Interviewer: Which surface does this minibinder cover on its target, a PilZ domain-containing protein from Stutzerimonas?

Designer: It lies across an arginine-rich stretch near the N-terminus, a sheet face with exposed hydrophobic side chains, and the C-terminal end. All structures and binding effects here are computed, and none are measured.

Interviewer: The target sequence is: MSDERRQQQRLPIPVTLEVFDASSGERLGRVVDLSLGGFMLLSEQPQTEGAHRCRITRIPPSVGLEELILGTECLWSRAGADDRHHWSGFHFDDLDEAQHLHLQALLECFSHTP

The starting binder is: SEKALLAKIKKVKTLDEYMEPYLEAVFMGSDEANDLAKERMIERFSGEEALEFFSRAWNEYVARNQ

In silico complex, binder last:
Amino acid sequence: MSDERRQQQRLPIPVTLEVFDASSGERLGRVVDLSLGGFMLLSEQPQTEGAHRCRITRIPPSVGLEELILGTECLWSRAGADDRHHWSGFHFDDLDEAQHLHLQALLECFSHTP
Amino acid sequence: SEKALLAKIKKVKTLDEYMEPYLEAVFMGSDEANDLAKERMIERFSGEEALEFFSRAWNEYVARNQ
């Protein structure tokens, strides 16, 4: 059984996870932090607010997943201080049981010393 | 306290100074402080600087979470 307080913590993560649009194959950017509710993305282009099916890759091998495909909602996107980078906030759609367990495993990986 | 943490975040100026209050927000579980720190950093620093910051923040988080 999971600890609900731990499930809601926003974790800094190693900035190695890359996100692709699952439909188009376009690389969207890199994950900056992650929680059971969503993530923040750093990208080289603005993100369109609304629905995105995201493919999260570069998952550490110890998690046992090649990728994680999740439905999301991009809630906001704004240009950063330079002219090159954009920041965006994504919220996960309702997760099925398997998706929830996979996301938990990913977060647990980042919560401990490797 | 969260109020004190928010005040700290509003006063720091350099990227390095954000590390302690950002990590404090993470360990406290304060969404408001976390959001404020990130919002201020994205307004002030380049994406490359911020990327380096978050990579270092993860290393610091792991070191302290042992």

Each step is compared with the running best. What does the substitution V62Q do, in the binder's fourth helix?

Designer: It is predicted to be deleterious. Valine only grazes the target's F110 and T113. Glutamine hydrogen-bonds to the F110 backbone, but the binder's W58 loses its bond there, so the two may compete.

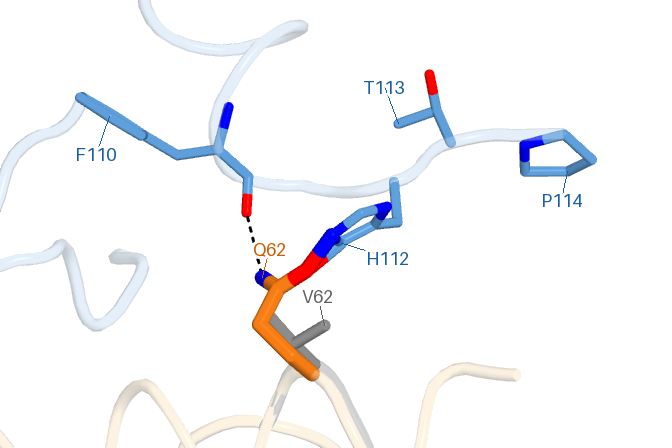
V62Q near target F110, H112, T113 and P114, with the old side chain gray, the new one orange and target residues blue. In every panel, a dashed line is a polar contact in that particular model; the text follows the consensus of the predictions, so the two can differ.

Interviewer: And E48H, early in that helix?

Designer: Expect a large drop in affinity. Histidine rests against the target's H85 but gives up glutamate's salt bridge to R84, and the W58 hydrogen bond also goes. Losing the charge pair plausibly contributes.

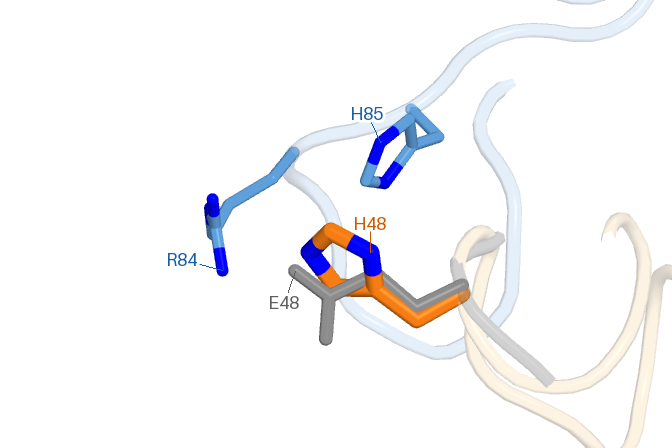
E48H beside target R84 and H85.

Interviewer: What about A50L?

Designer: This is predicted to be beneficial, and it becomes the running best. Both side chains touch the target's W87, but leucine probably covers more of that hydrophobic ring.

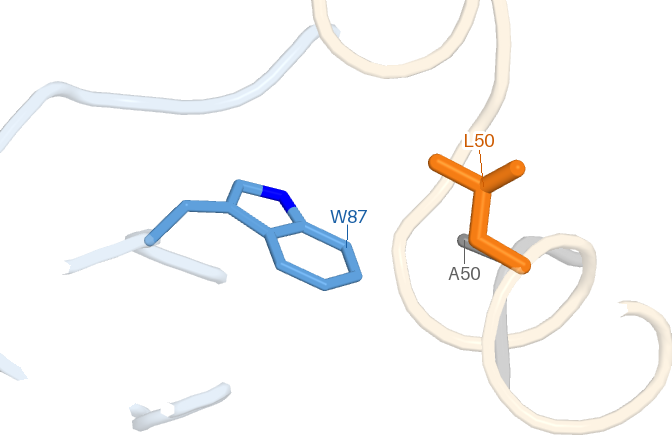
A50L beside target W87.

Interviewer: Then L50F, at the same position?

Designer: It is expected to reduce affinity sharply. Phenylalanine still meets W87, but the binder's F54 loses that contact, and packing on target I13 and P12 shifts further along the helix. The ring may crowd a space that leucine fits.

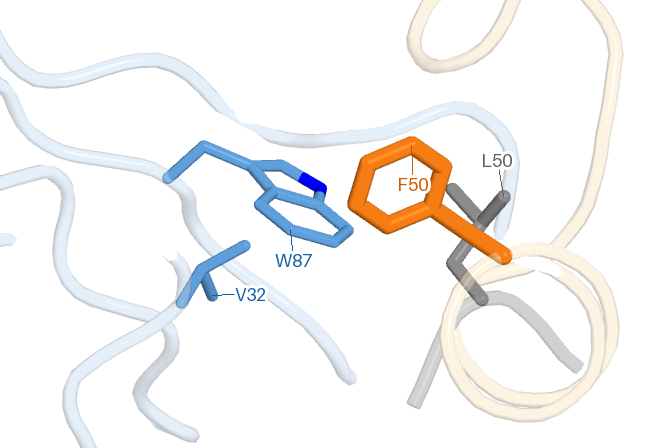
L50F with target V32 and W87.

Interviewer: How does W58N fare, further along helix four?

Designer: It is expected to enhance affinity and is carried forward with L50. Asparagine retains tryptophan's contacts with target P12, I13 and P14 and the bond to the F110 backbone, and adds a bond to the P12 backbone. The binder's Y22 and A57 now reach P12, though Y61 leaves it. A smaller hydrogen-bonding group may let the surfaces settle closer.

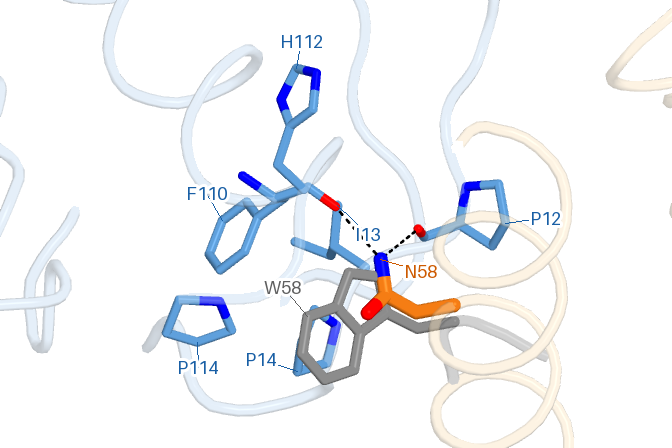
W58N among target P12, I13, P14, F110, H112 and P114.

Interviewer: And S55T, one turn earlier?

Designer: The prediction is neutral, so serine stays. It only brushes target I13, P14 and V15, and threonine brushes just V15. The added methyl seems to have little to grip.

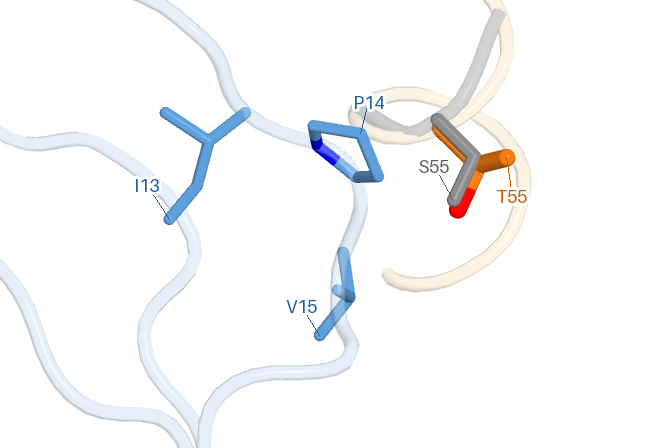
S55T near target I13, P14 and V15.

Interviewer: What happens with N65E, near the binder's end?

Designer: Predicted affinity hardly moves, and N65 remains. A hydrogen bond to the target's S111 backbone is exchanged for a salt bridge with R6, apparently an even trade.

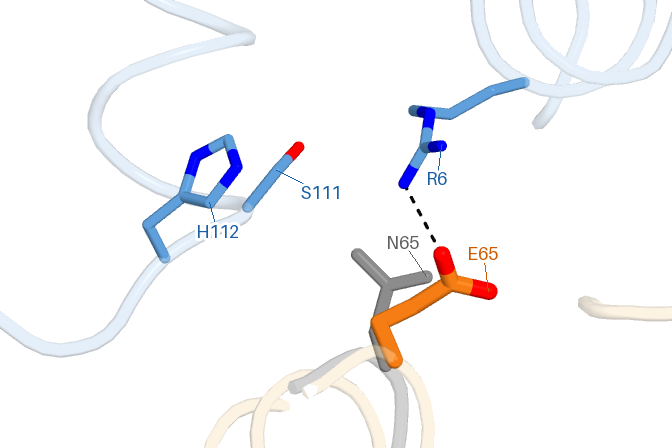
N65E with target R6, S111 and H112.

Interviewer: What about K38N, in helix three?

Designer: It is predicted to be neutral and is not kept. Lysine pairs with the target's D33 but sits near the like-charged R10. Asparagine removes both attraction and repulsion, which may cancel, and still touches M40.

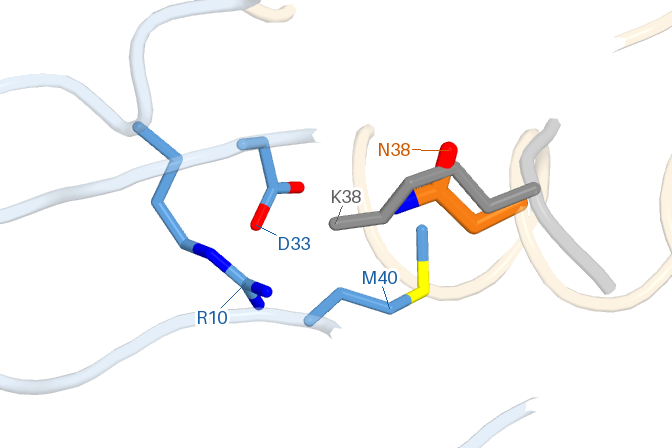
K38N with target R10, D33 and M40.

Interviewer: And E43D, in the same helix?

Designer: No real change in affinity is expected, so glutamate stays. Either acid forms a salt bridge with the target's R78, suggesting some tolerance in length.

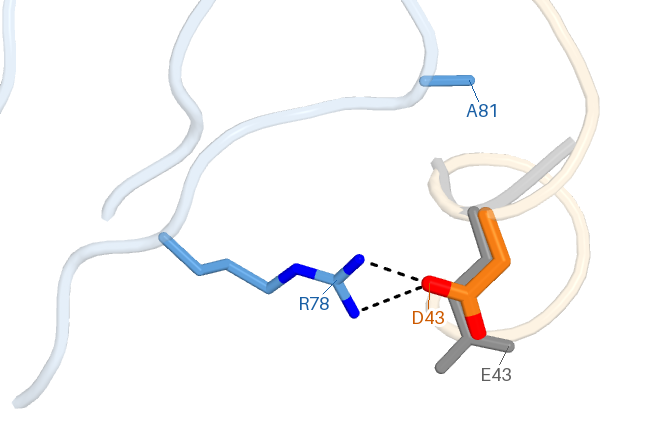
E43D near target R78 and A81.

Interviewer: Next door, what does I42S do?

Designer: It is predicted to be strongly deleterious. Isoleucine lies against target R78 and W87. Serine keeps the W87 contact and the backbone bond to A81, and hydrogen-bonds to R78, but the binder's E43 loses its salt bridge. A hydroxyl seems a poor replacement for hydrophobic bulk here.

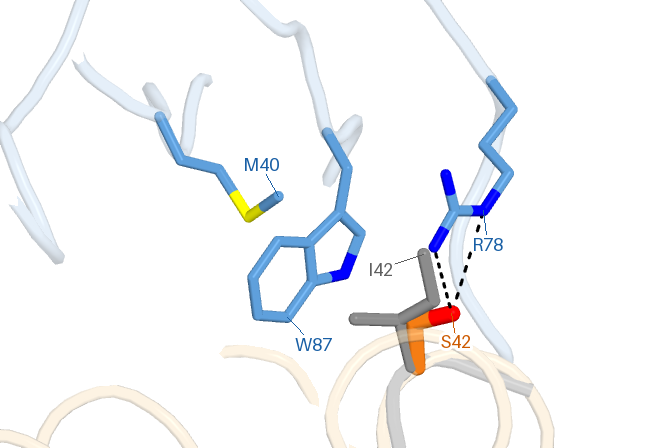
I42S with target M40, R78 and W87.

Interviewer: How does N58H compare?

Designer: It comes out neutral in the prediction, leaving asparagine in place. Histidine keeps the bond to the target's F110 backbone, swaps the P12 bond for one to T113, and also touches P114. Either side chain can donate hydrogen bonds to backbone carbonyls, which may be what counts.

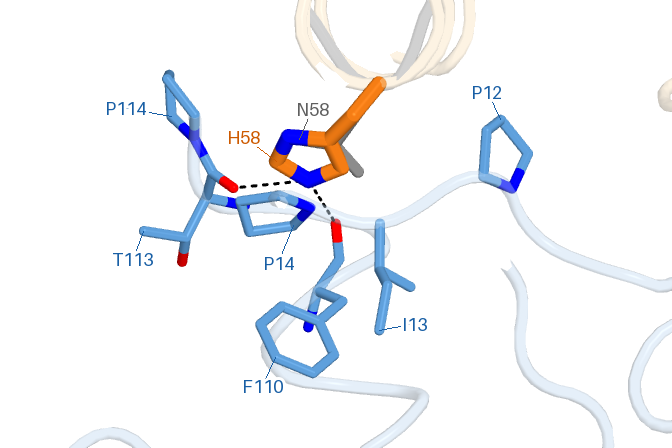
N58H among target P12, I13, P14, F110, T113 and P114.

Interviewer: And E39Y, back in helix three?

Designer: Affinity is expected to stay about level, so E39 remains. It paired with the target's R78 at the start but has little contact by now. Tyrosine lies on W76 and R78, and why that brings no gain is unclear.

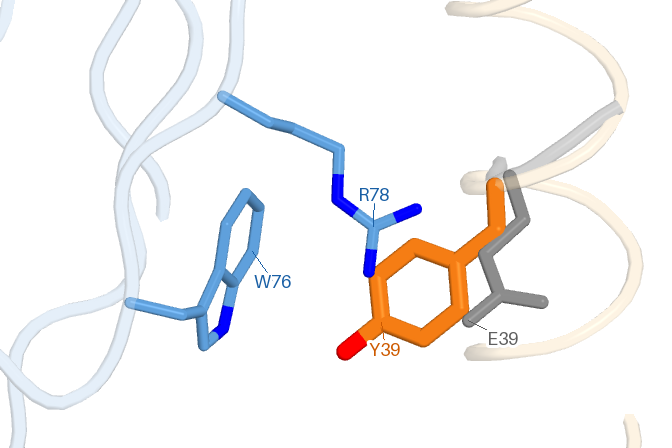
E39Y beside target W76 and R78.

Interviewer: What about V62F?

Designer: A steep loss of affinity is predicted. In the running best, valine nestles against target S111, H112 and T113. Phenylalanine retains only H112, and the binder's N58 loses its bond to F110. The ring probably disturbs the fit to this end of the target.

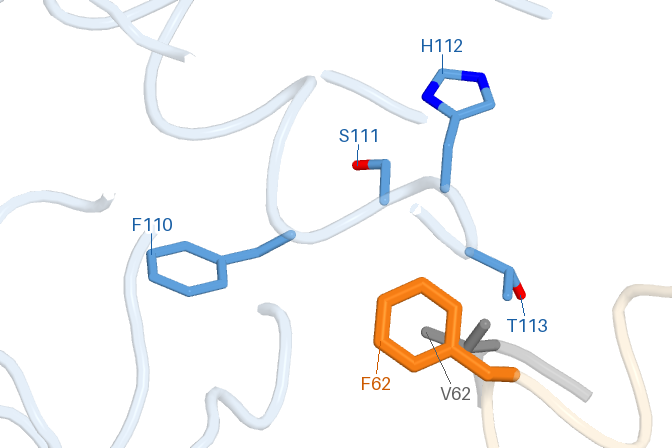
V62F with target F110, S111, H112 and T113.

Interviewer: And N58E?

Designer: This is expected to reduce affinity greatly. Glutamate still touches target P12, I13 and P14, but both backbone hydrogen bonds vanish. Unlike tryptophan, asparagine and histidine, a charged carboxylate has no hydrogen to offer a carbonyl, a likely reason for the loss.

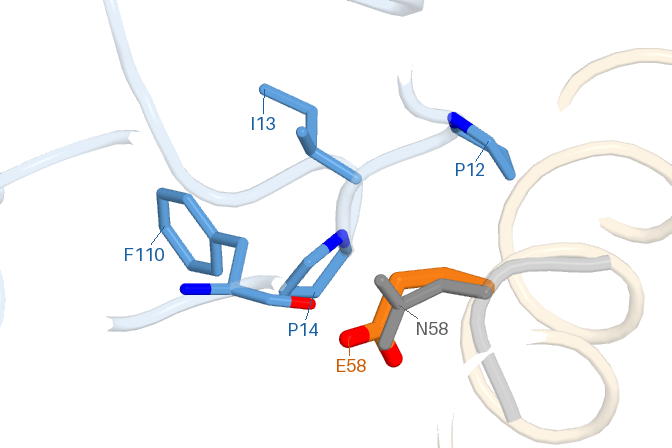
N58E with target P12, I13, P14 and F110.

Interviewer: What does V62I do?

Designer: The substitution is predicted to be neutral, and valine stays. Isoleucine meets the same target residues, S111, H112 and T113. Set beside glutamine and phenylalanine, it suggests a preference for compact, branched hydrophobic side chains.

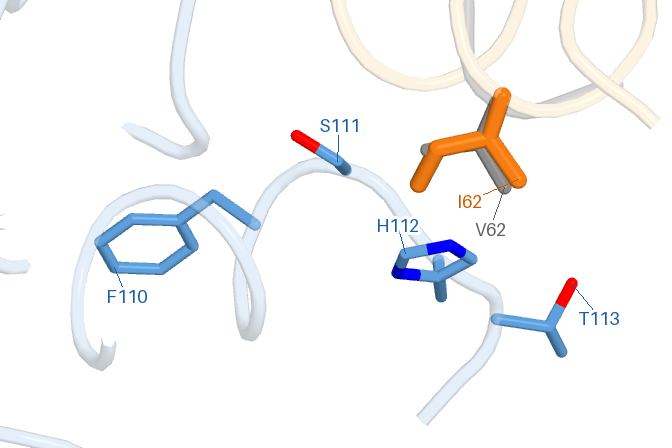
V62I with target F110, S111, H112 and T113.

Interviewer: And V26H, in helix two?

Designer: The predicted effect is severely deleterious. Histidine keeps valine's contact with target P12 and backbone bond to Q9, and adds R10, L11 and a hydrogen bond to D33. However, the binder's Y22 and A57 come off P12, and N58 loses its F110 bond. The local gains may come at the expense of the wider fit.

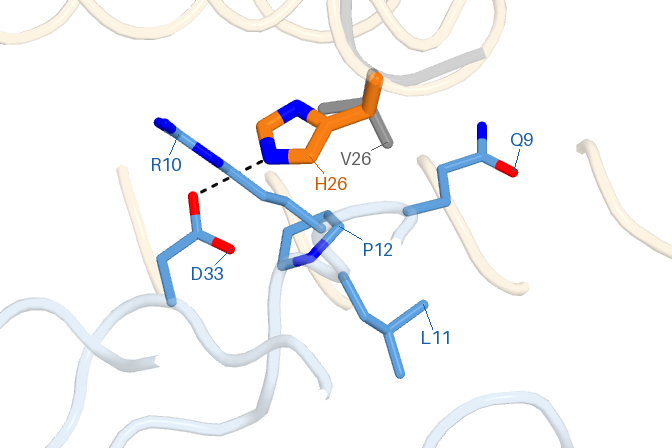
V26H among target Q9, R10, L11, P12 and D33.

Interviewer: Which design is best overall?

Designer: The one carrying A50L and W58N. Its predicted affinity is far better than the starting binder's, and its interface is modelled with confidence.

Its sequence is: SEKALLAKIKKVKTLDEYMEPYLEAVFMGSDEANDLAKERMIERFSGEELLEFFSRANNEYVARNQ

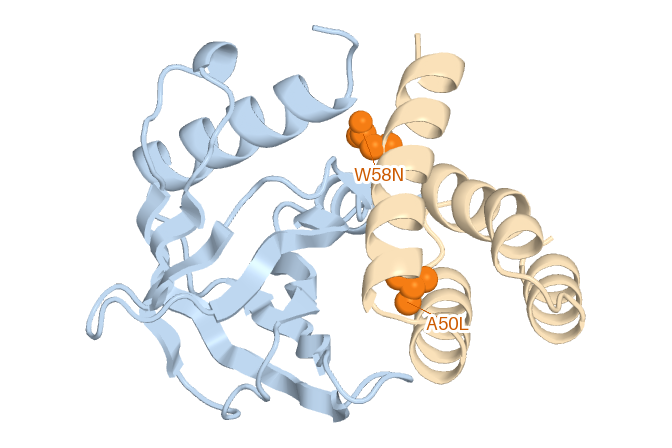
The final complex, with the target pale blue, the binder pale orange and the side chains at 50 and 58 as orange spheres.

Interviewer: So what does this target want from a binder?

Designer: The predictions favor hydrophobic cover for the target's W87 from binder I42, L50 and F54, with leucine preferred to alanine or phenylalanine at 50. Around the target's P12 and C-terminal end, they favor valine over histidine at binder position 26, a hydrogen-bond donor such as asparagine or histidine at 58, and valine or isoleucine at 62.

Binder acids D31 and D35 meet target R10, and E43 meets R78. Glutamate is favored over histidine at 48, although its R84 salt bridge is absent from the final model. Binder positions 38, 39, 43, 55 and 65 tolerate the one substitution tried at each.

The predictions argue against serine at 42, glutamate at 58, and glutamine or phenylalanine at 62, and against extra contacts that displace the bond from binder position 58 to the target's F110 backbone.